Target, a YHS domain protein from Pseudovibrio: MCIAFFLGLTVPAGADIRYEYALGGFDSVAFQVDHRPRVGDETYQVDWGGRLWLFANRGNMAAFKQAPEVYAPQFTGCDPYALAQGVKAQGLPRAFAVHDDRLYLFSLRANRFLFLAAPEEIIGLAHENAEKVDCDRFR

Starting binder, a nanobody of 115 residues: QVQLVESGGGLVQAGGSLRLSCAASGFTSSNRITYWYRQAPGKEREWVAAITNSDGIIEYADSVKGRFTISRDNAKNTVYLQMNSLKPEDTAVYYCYVRDGDPYWGQGTQVTVSA

Backbone model:
């Protein structure tokens, strides 16, 4: 019996989501240095934290190699506002904040606003709930 | 020294409109975010809308999208909440909120929507 993978399921041509890449291939350093999301280039890669990280240029790659914990998103890429509510939600690169020189990603733009209303409180609650909610690492 | 003062609340029939104002004074940050929250009797305070002071980026809670409009007048240091198509479920005390290092709440303004 053929498995469901062979039963006419299609992978969209030109799908941009690269599940083997951290953050779908977005450059994690660019959020801090360029203040905007940038898509990484496959020629600039680092294997770290069980994922392959892409960077827009050699300088960003070098920065990440020097301090990956600084540039990787907090909570392994989970939305900290959702996590503070006990909910697992994958953060998306287009909804981000840099707070105290650390990167946070959000599943909803509204969650970014709500995080910024009380960031230290939300971070504290997110840490309390992180052990209960199994976040997908850097997806 | 720092103050947020809400005004514009009142009694209105369902389907009606009100405009709330949040006048701010004493704040030093130019890139602050102004939030509207509301609290109905016996319920927790809930977020309604937010606007950034500097570039006017806006978000709404799902329950008010399409009915409420947040706006700002930086010359008057005032943020507005235009509430249209009001429902009895919108009955609450409405608060404005700003974080400028520390959290600051206004005193609240009552909105009552009769059936």

The site was a mostly helical stretch of the target from Arg109 to Glu120. Its middle, including Phe113, Leu114, Leu116 and Ala117, was hydrophobic, with arginines at one end and glutamate at the other. Nanobody residues are numbered sequentially along the chain, without an antibody numbering scheme. All structures and binding effects here were computed, not measured, and may be mistaken. Each mutant was built on the baseline, meaning the best design up to that point, and compared with it.

The first mutant was Tyr97Leu, in the binder's CDR3 loop. Tyr97 had rested against the target's Ala117 and hydrogen-bonded to its backbone. The swap was expected to hurt badly, and no reliable binding pose emerged. Leucine can supply hydrophobic contact, but it is shorter and has no hydroxyl, so the missing hydrogen bond was a plausible cause.

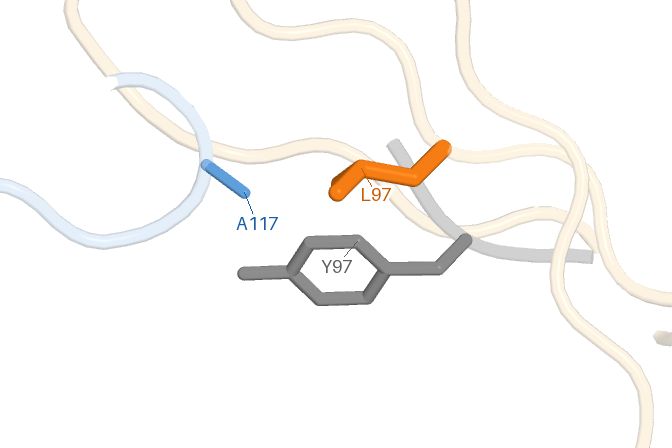
Tyr97Leu beside the target's Ala117, with the old side chain in gray, the new one in orange and target residues in blue. In every panel, a dashed line is a polar contact in that particular model; the description keeps to bonds found in a majority of the models.

Arg99Glu reversed a charge in the same loop, where the arginine had bonded to the backbone of the target's Ala117 and leaned on Pro119. The calculation strongly disfavored it and could not place the binder with confidence. Glutamate cannot donate that hydrogen bond, and its negative charge may have sat poorly near the target's Glu120.

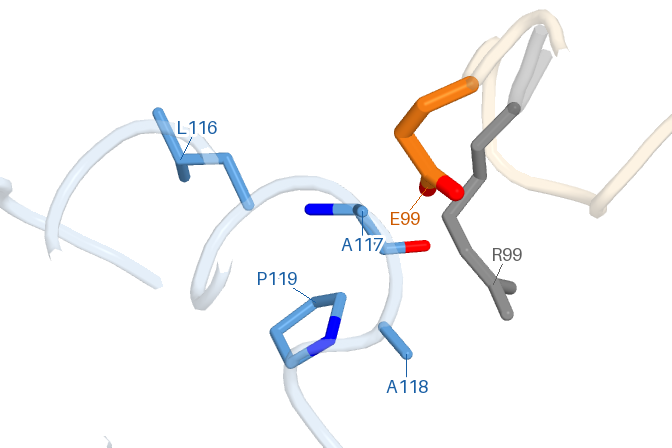
Arg99Glu laid onto the baseline pose, with target residues Leu116 through Pro119.

In CDR1, Ile33Leu altered a side chain nestled against the target's Phe113 and Leu116. This mutant was far inferior by the score, and its pose was uncertain. The two residues are equal in size and similarly hydrophobic but branch at different carbons, which suggested that shape mattered here.

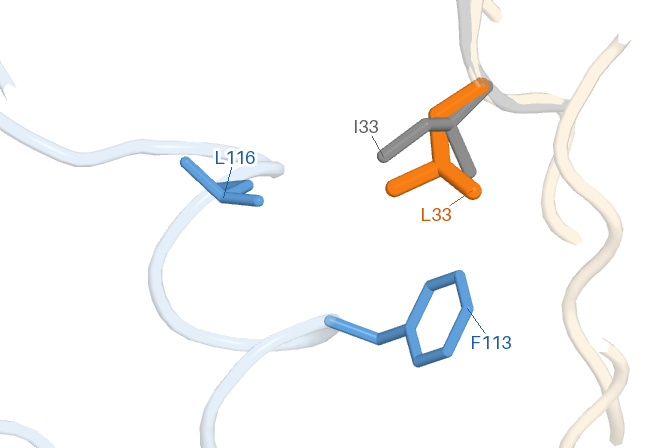
Ile33Leu overlaid on the baseline pose, next to the target's Phe113 and Leu116.

Ile58Thr+Pro103His changed one position in CDR2 and one in CDR3, neither of which had been in steady contact with the target. The pair was expected to help and became the baseline. Thr58 stayed clear of the target, while His103 met Ala118 and hydrogen-bonded to Glu121. Elsewhere in the binder, Glu59 gained contact with the target's Ala110, and Arg99 lost its backbone hydrogen bond. Histidine has a polar ring that proline lacks, making it a tempting explanation, but neither swap was tried alone.

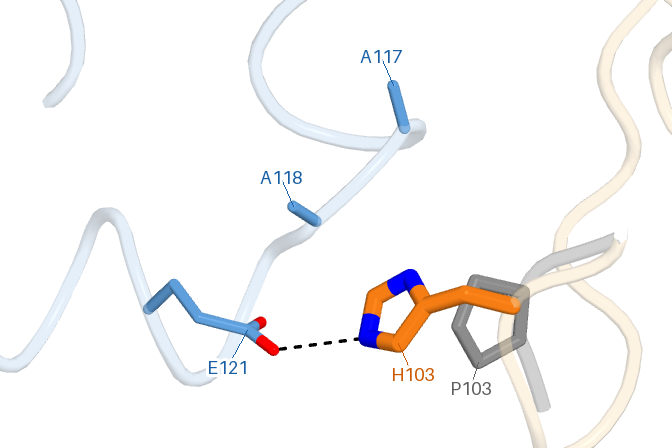
Pro103His with the target's Ala117, Ala118 and Glu121.

Next came Ala50Gly+Tyr97His. The binder's Ala50, in CDR2, had touched the target's Phe113, and Tyr97 still held its bond to the Ala117 backbone. The result was expected to be a much weaker binder, with no dependable pose. Histidine may have been too short to stand in for tyrosine, though this pair alone could not separate that from the loss of alanine's methyl group.

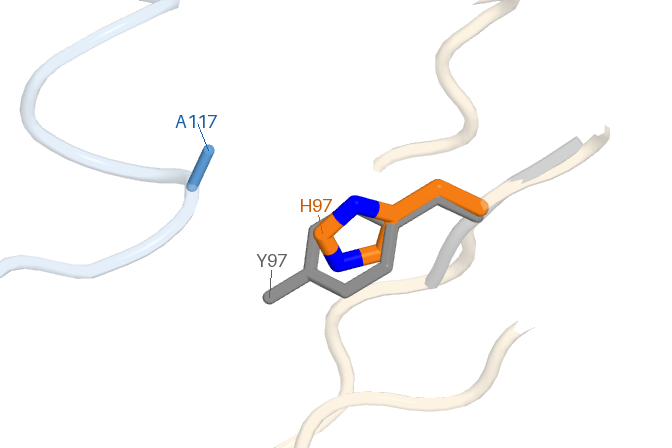
Tyr97His superimposed on the baseline pose, near the target's Ala117.

Ile33Val trimmed one carbon from the side chain lying against the target's Phe113 and Leu116. It was heavily disfavored by the calculation, which settled on no clear pose. Valine keeps isoleucine's branching but has less reach. Together with the leucine result, this implied that the spot needed both the length and the shape of isoleucine.

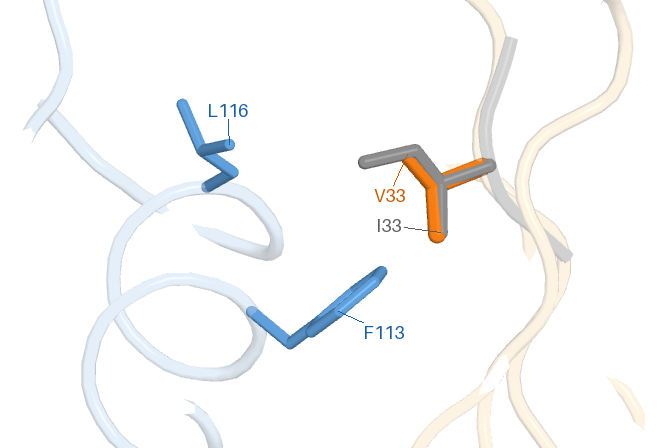
Ile33Val set onto the baseline pose, with the target's Phe113 and Leu116.

Tyr97Trp put a larger ring in place of the tyrosine bonded to the target's Ala117. By the score it was greatly inferior, and the binding pose was unreliable. Tryptophan can donate a hydrogen bond, but from a different position on a bulkier frame. Like leucine and histidine, it probably could not reproduce the placement of tyrosine's hydroxyl.

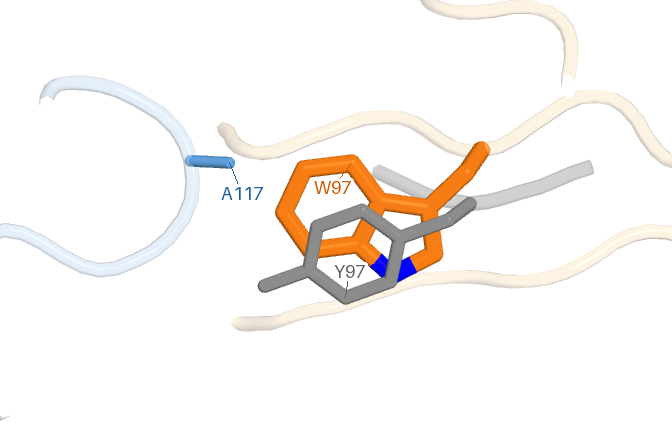
Tyr97Trp beside the target's Ala117.

Back in CDR2, Ile57Tyr replaced another of the side chains touching the target's Phe113. This swap was expected to hurt. Tyr57 kept that contact and added a hydrogen bond to the target's Arg109, but the binder's Glu59 lost a salt bridge it had formed with that arginine, and Thr52 came away from Phe113. The larger ring seemed to cost its neighbors more than it contributed.

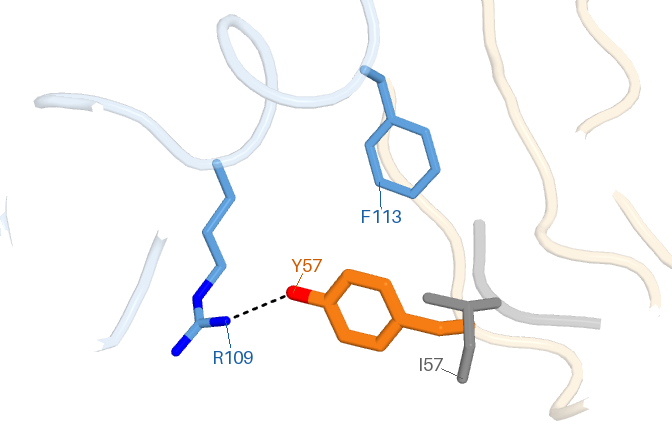
Ile57Tyr with the target's Arg109 and Phe113.

Arg99Tyr returned to CDR3, where the arginine now lay against the target's Ala117 and Pro119 and formed a salt bridge with Glu120. The mutant was expected to be a stronger binder and took over as the baseline. Tyr99 kept both nonpolar contacts and gave up the salt bridge. A broad, rigid ring may cover alanine and proline better than a flexible charged chain. Read alongside the glutamate mutant, this suggested that positive charge was dispensable here, while a short acidic side chain was a poor fit.

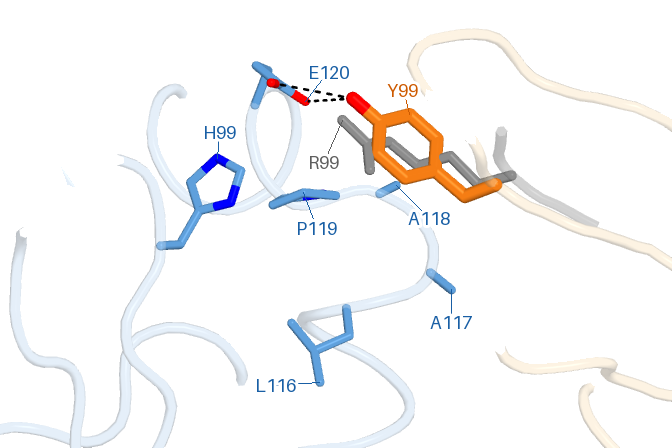
Arg99Tyr with the target's His99 and residues Leu116 through Glu120.

Ser29Leu+His103Pro combined a CDR1 swap with a return to the original proline. Ser29 had made no lasting contact, while His103 had been touching the target's Ala118. The calculation disfavored the pair by a wide margin. Neither new residue held on to the target. The lost Ala118 contact fitted a useful role for histidine, but Leu29 might also have disturbed its own loop, so the cause remained open.

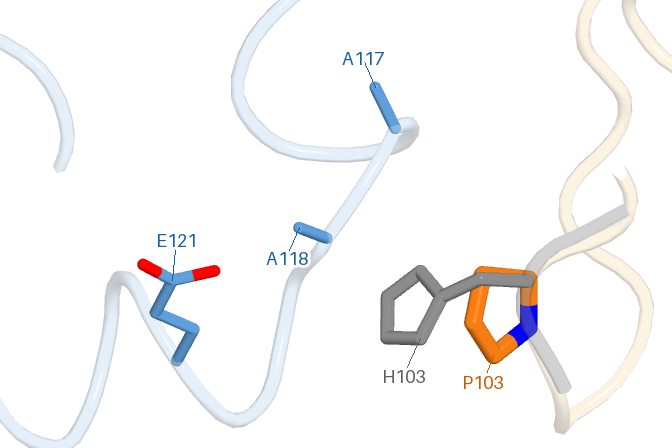
His103Pro near the target's Ala117, Ala118 and Glu121.

Tyr35Arg changed a CDR1 residue that had pressed against the target's Phe113 and Ala117 and hydrogen-bonded to the backbone of both. It was expected to be a far weaker binder, and no trustworthy pose was found. Arginine has hydrogen-bond donors to spare, but it probably could not mimic the ring's fit, and it brought a charge to the hydrophobic middle of the site.

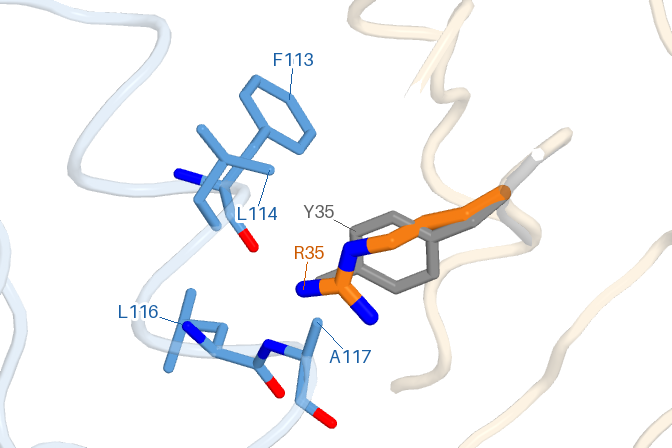
Tyr35Arg laid over the baseline pose, with the target's Phe113, Leu114, Leu116 and Ala117.

Ala50Gly was then tried alone, removing the methyl group that touched the target's Phe113. It was about level by the score, and the baseline kept its alanine. Gly50 only grazed the ring, so that contact apparently mattered little. This pointed to Tyr97His as the likelier problem in the earlier pair, although the baseline had changed in between.

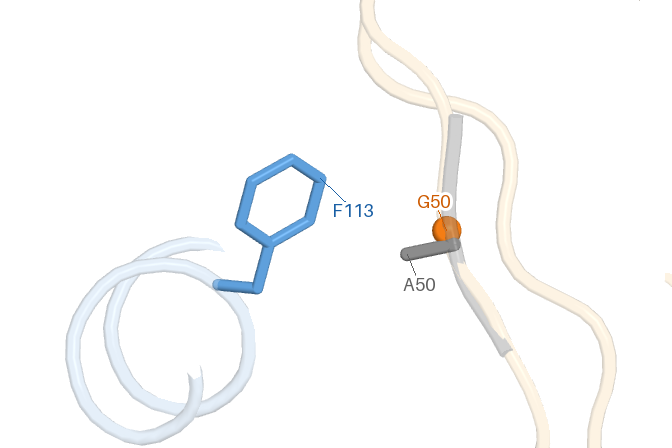
Ala50Gly beside the target's Phe113.

Thr52Glu lengthened and charged a CDR2 side chain that had also rested on the target's Phe113. The calculation favored it, and it became the new baseline. Glu52 preserved the Phe113 contact and formed a salt bridge with the target's Arg112. Its longer stem likely let it stay against the ring while reaching a complementary charge.

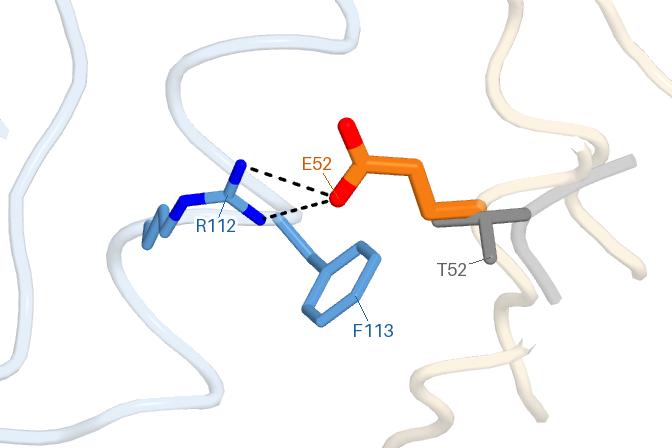
Thr52Glu with the target's Arg112 and Phe113.

Ala50Phe+Tyr99Thr enlarged the binder residue next to the target's Phe113 and shrank the one covering Ala117 and Pro119. The combination was expected to hurt severely and yielded no convincing pose. Phenylalanine may have crowded a tight space, threonine may have left too much surface uncovered, or both.

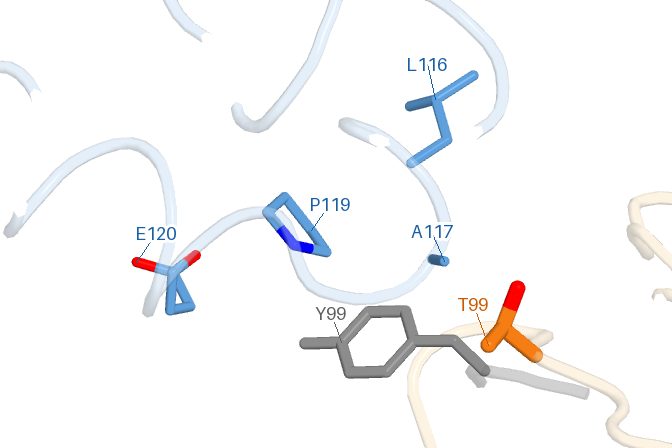
Tyr99Thr placed on the baseline pose, with the target's Leu116, Ala117, Pro119 and Glu120.

Ala50Ser+Ile57Trp changed two CDR2 residues that both bordered the target's Phe113. This mutant was much inferior by the score, and its placement was doubtful. Excess bulk at position 57 would fit the earlier tyrosine result, but a polar hydroxyl at position 50 could also have contributed.

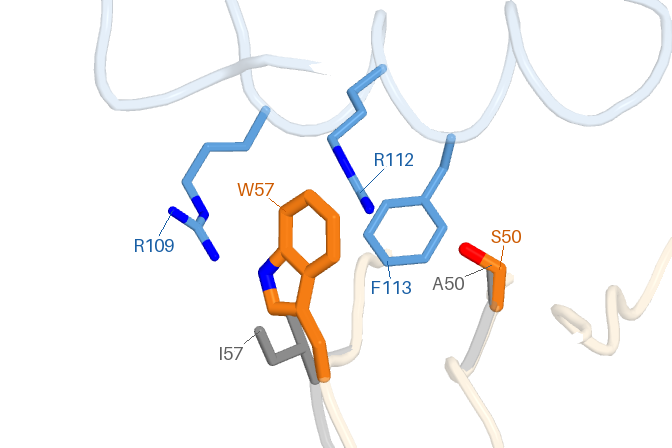
Ala50Ser+Ile57Trp overlaid on the baseline pose, with the target's Arg109, Arg112 and Phe113.

The best design overall carried Thr52Glu+Ile58Thr+Arg99Tyr+Pro103His. It was expected to be a much stronger binder than the start, and its interface was predicted with confidence.

Final sequence: QVQLVESGGGLVQAGGSLRLSCAASGFTSSNRITYWYRQAPGKEREWVAAIENSDGITEYADSVKGRFTISRDNAKNTVYLQMNSLKPEDTAVYYCYVYDGDHYWGQGTQVTVSA

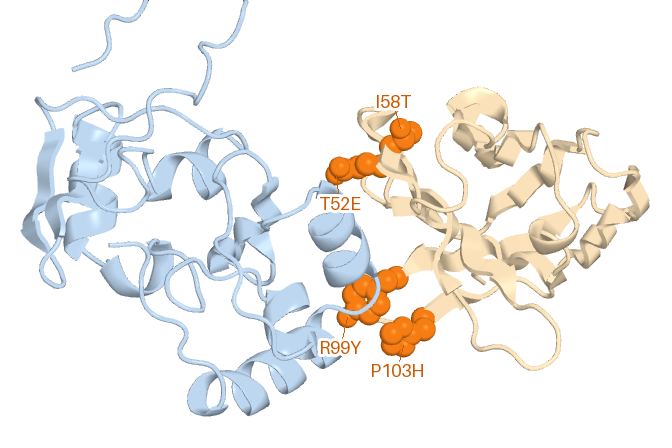
The final complex, with the target in pale blue, the binder in pale orange and the side chains that differ from the start as orange spheres.

For this target, the predictions favored a close hydrophobic fit around Phe113 and hydrogen bonds to the nearby backbone. On the binder, that meant isoleucine at 33 and 57, a small residue at 50, and tyrosines at 35 and 97 to supply the backbone bonds. A further tyrosine at 99 suited the target's Ala117 and Pro119. The framework residue Trp47 covered the target's Ala110 and Leu114 but was never varied.

Charge was favored at the site's basic end, where the binder's Glu52 paired with the target's Arg112 and the unchanged Glu59 with Arg109. Thr58 and His103 were favored as a pair, though neither made steady contact in the final model, so the contacts left their benefit unexplained. The calculations argued against arginine at 35, glutamate at 99, large rings at 57, and even conservative-looking replacements for Ile33 or Tyr97.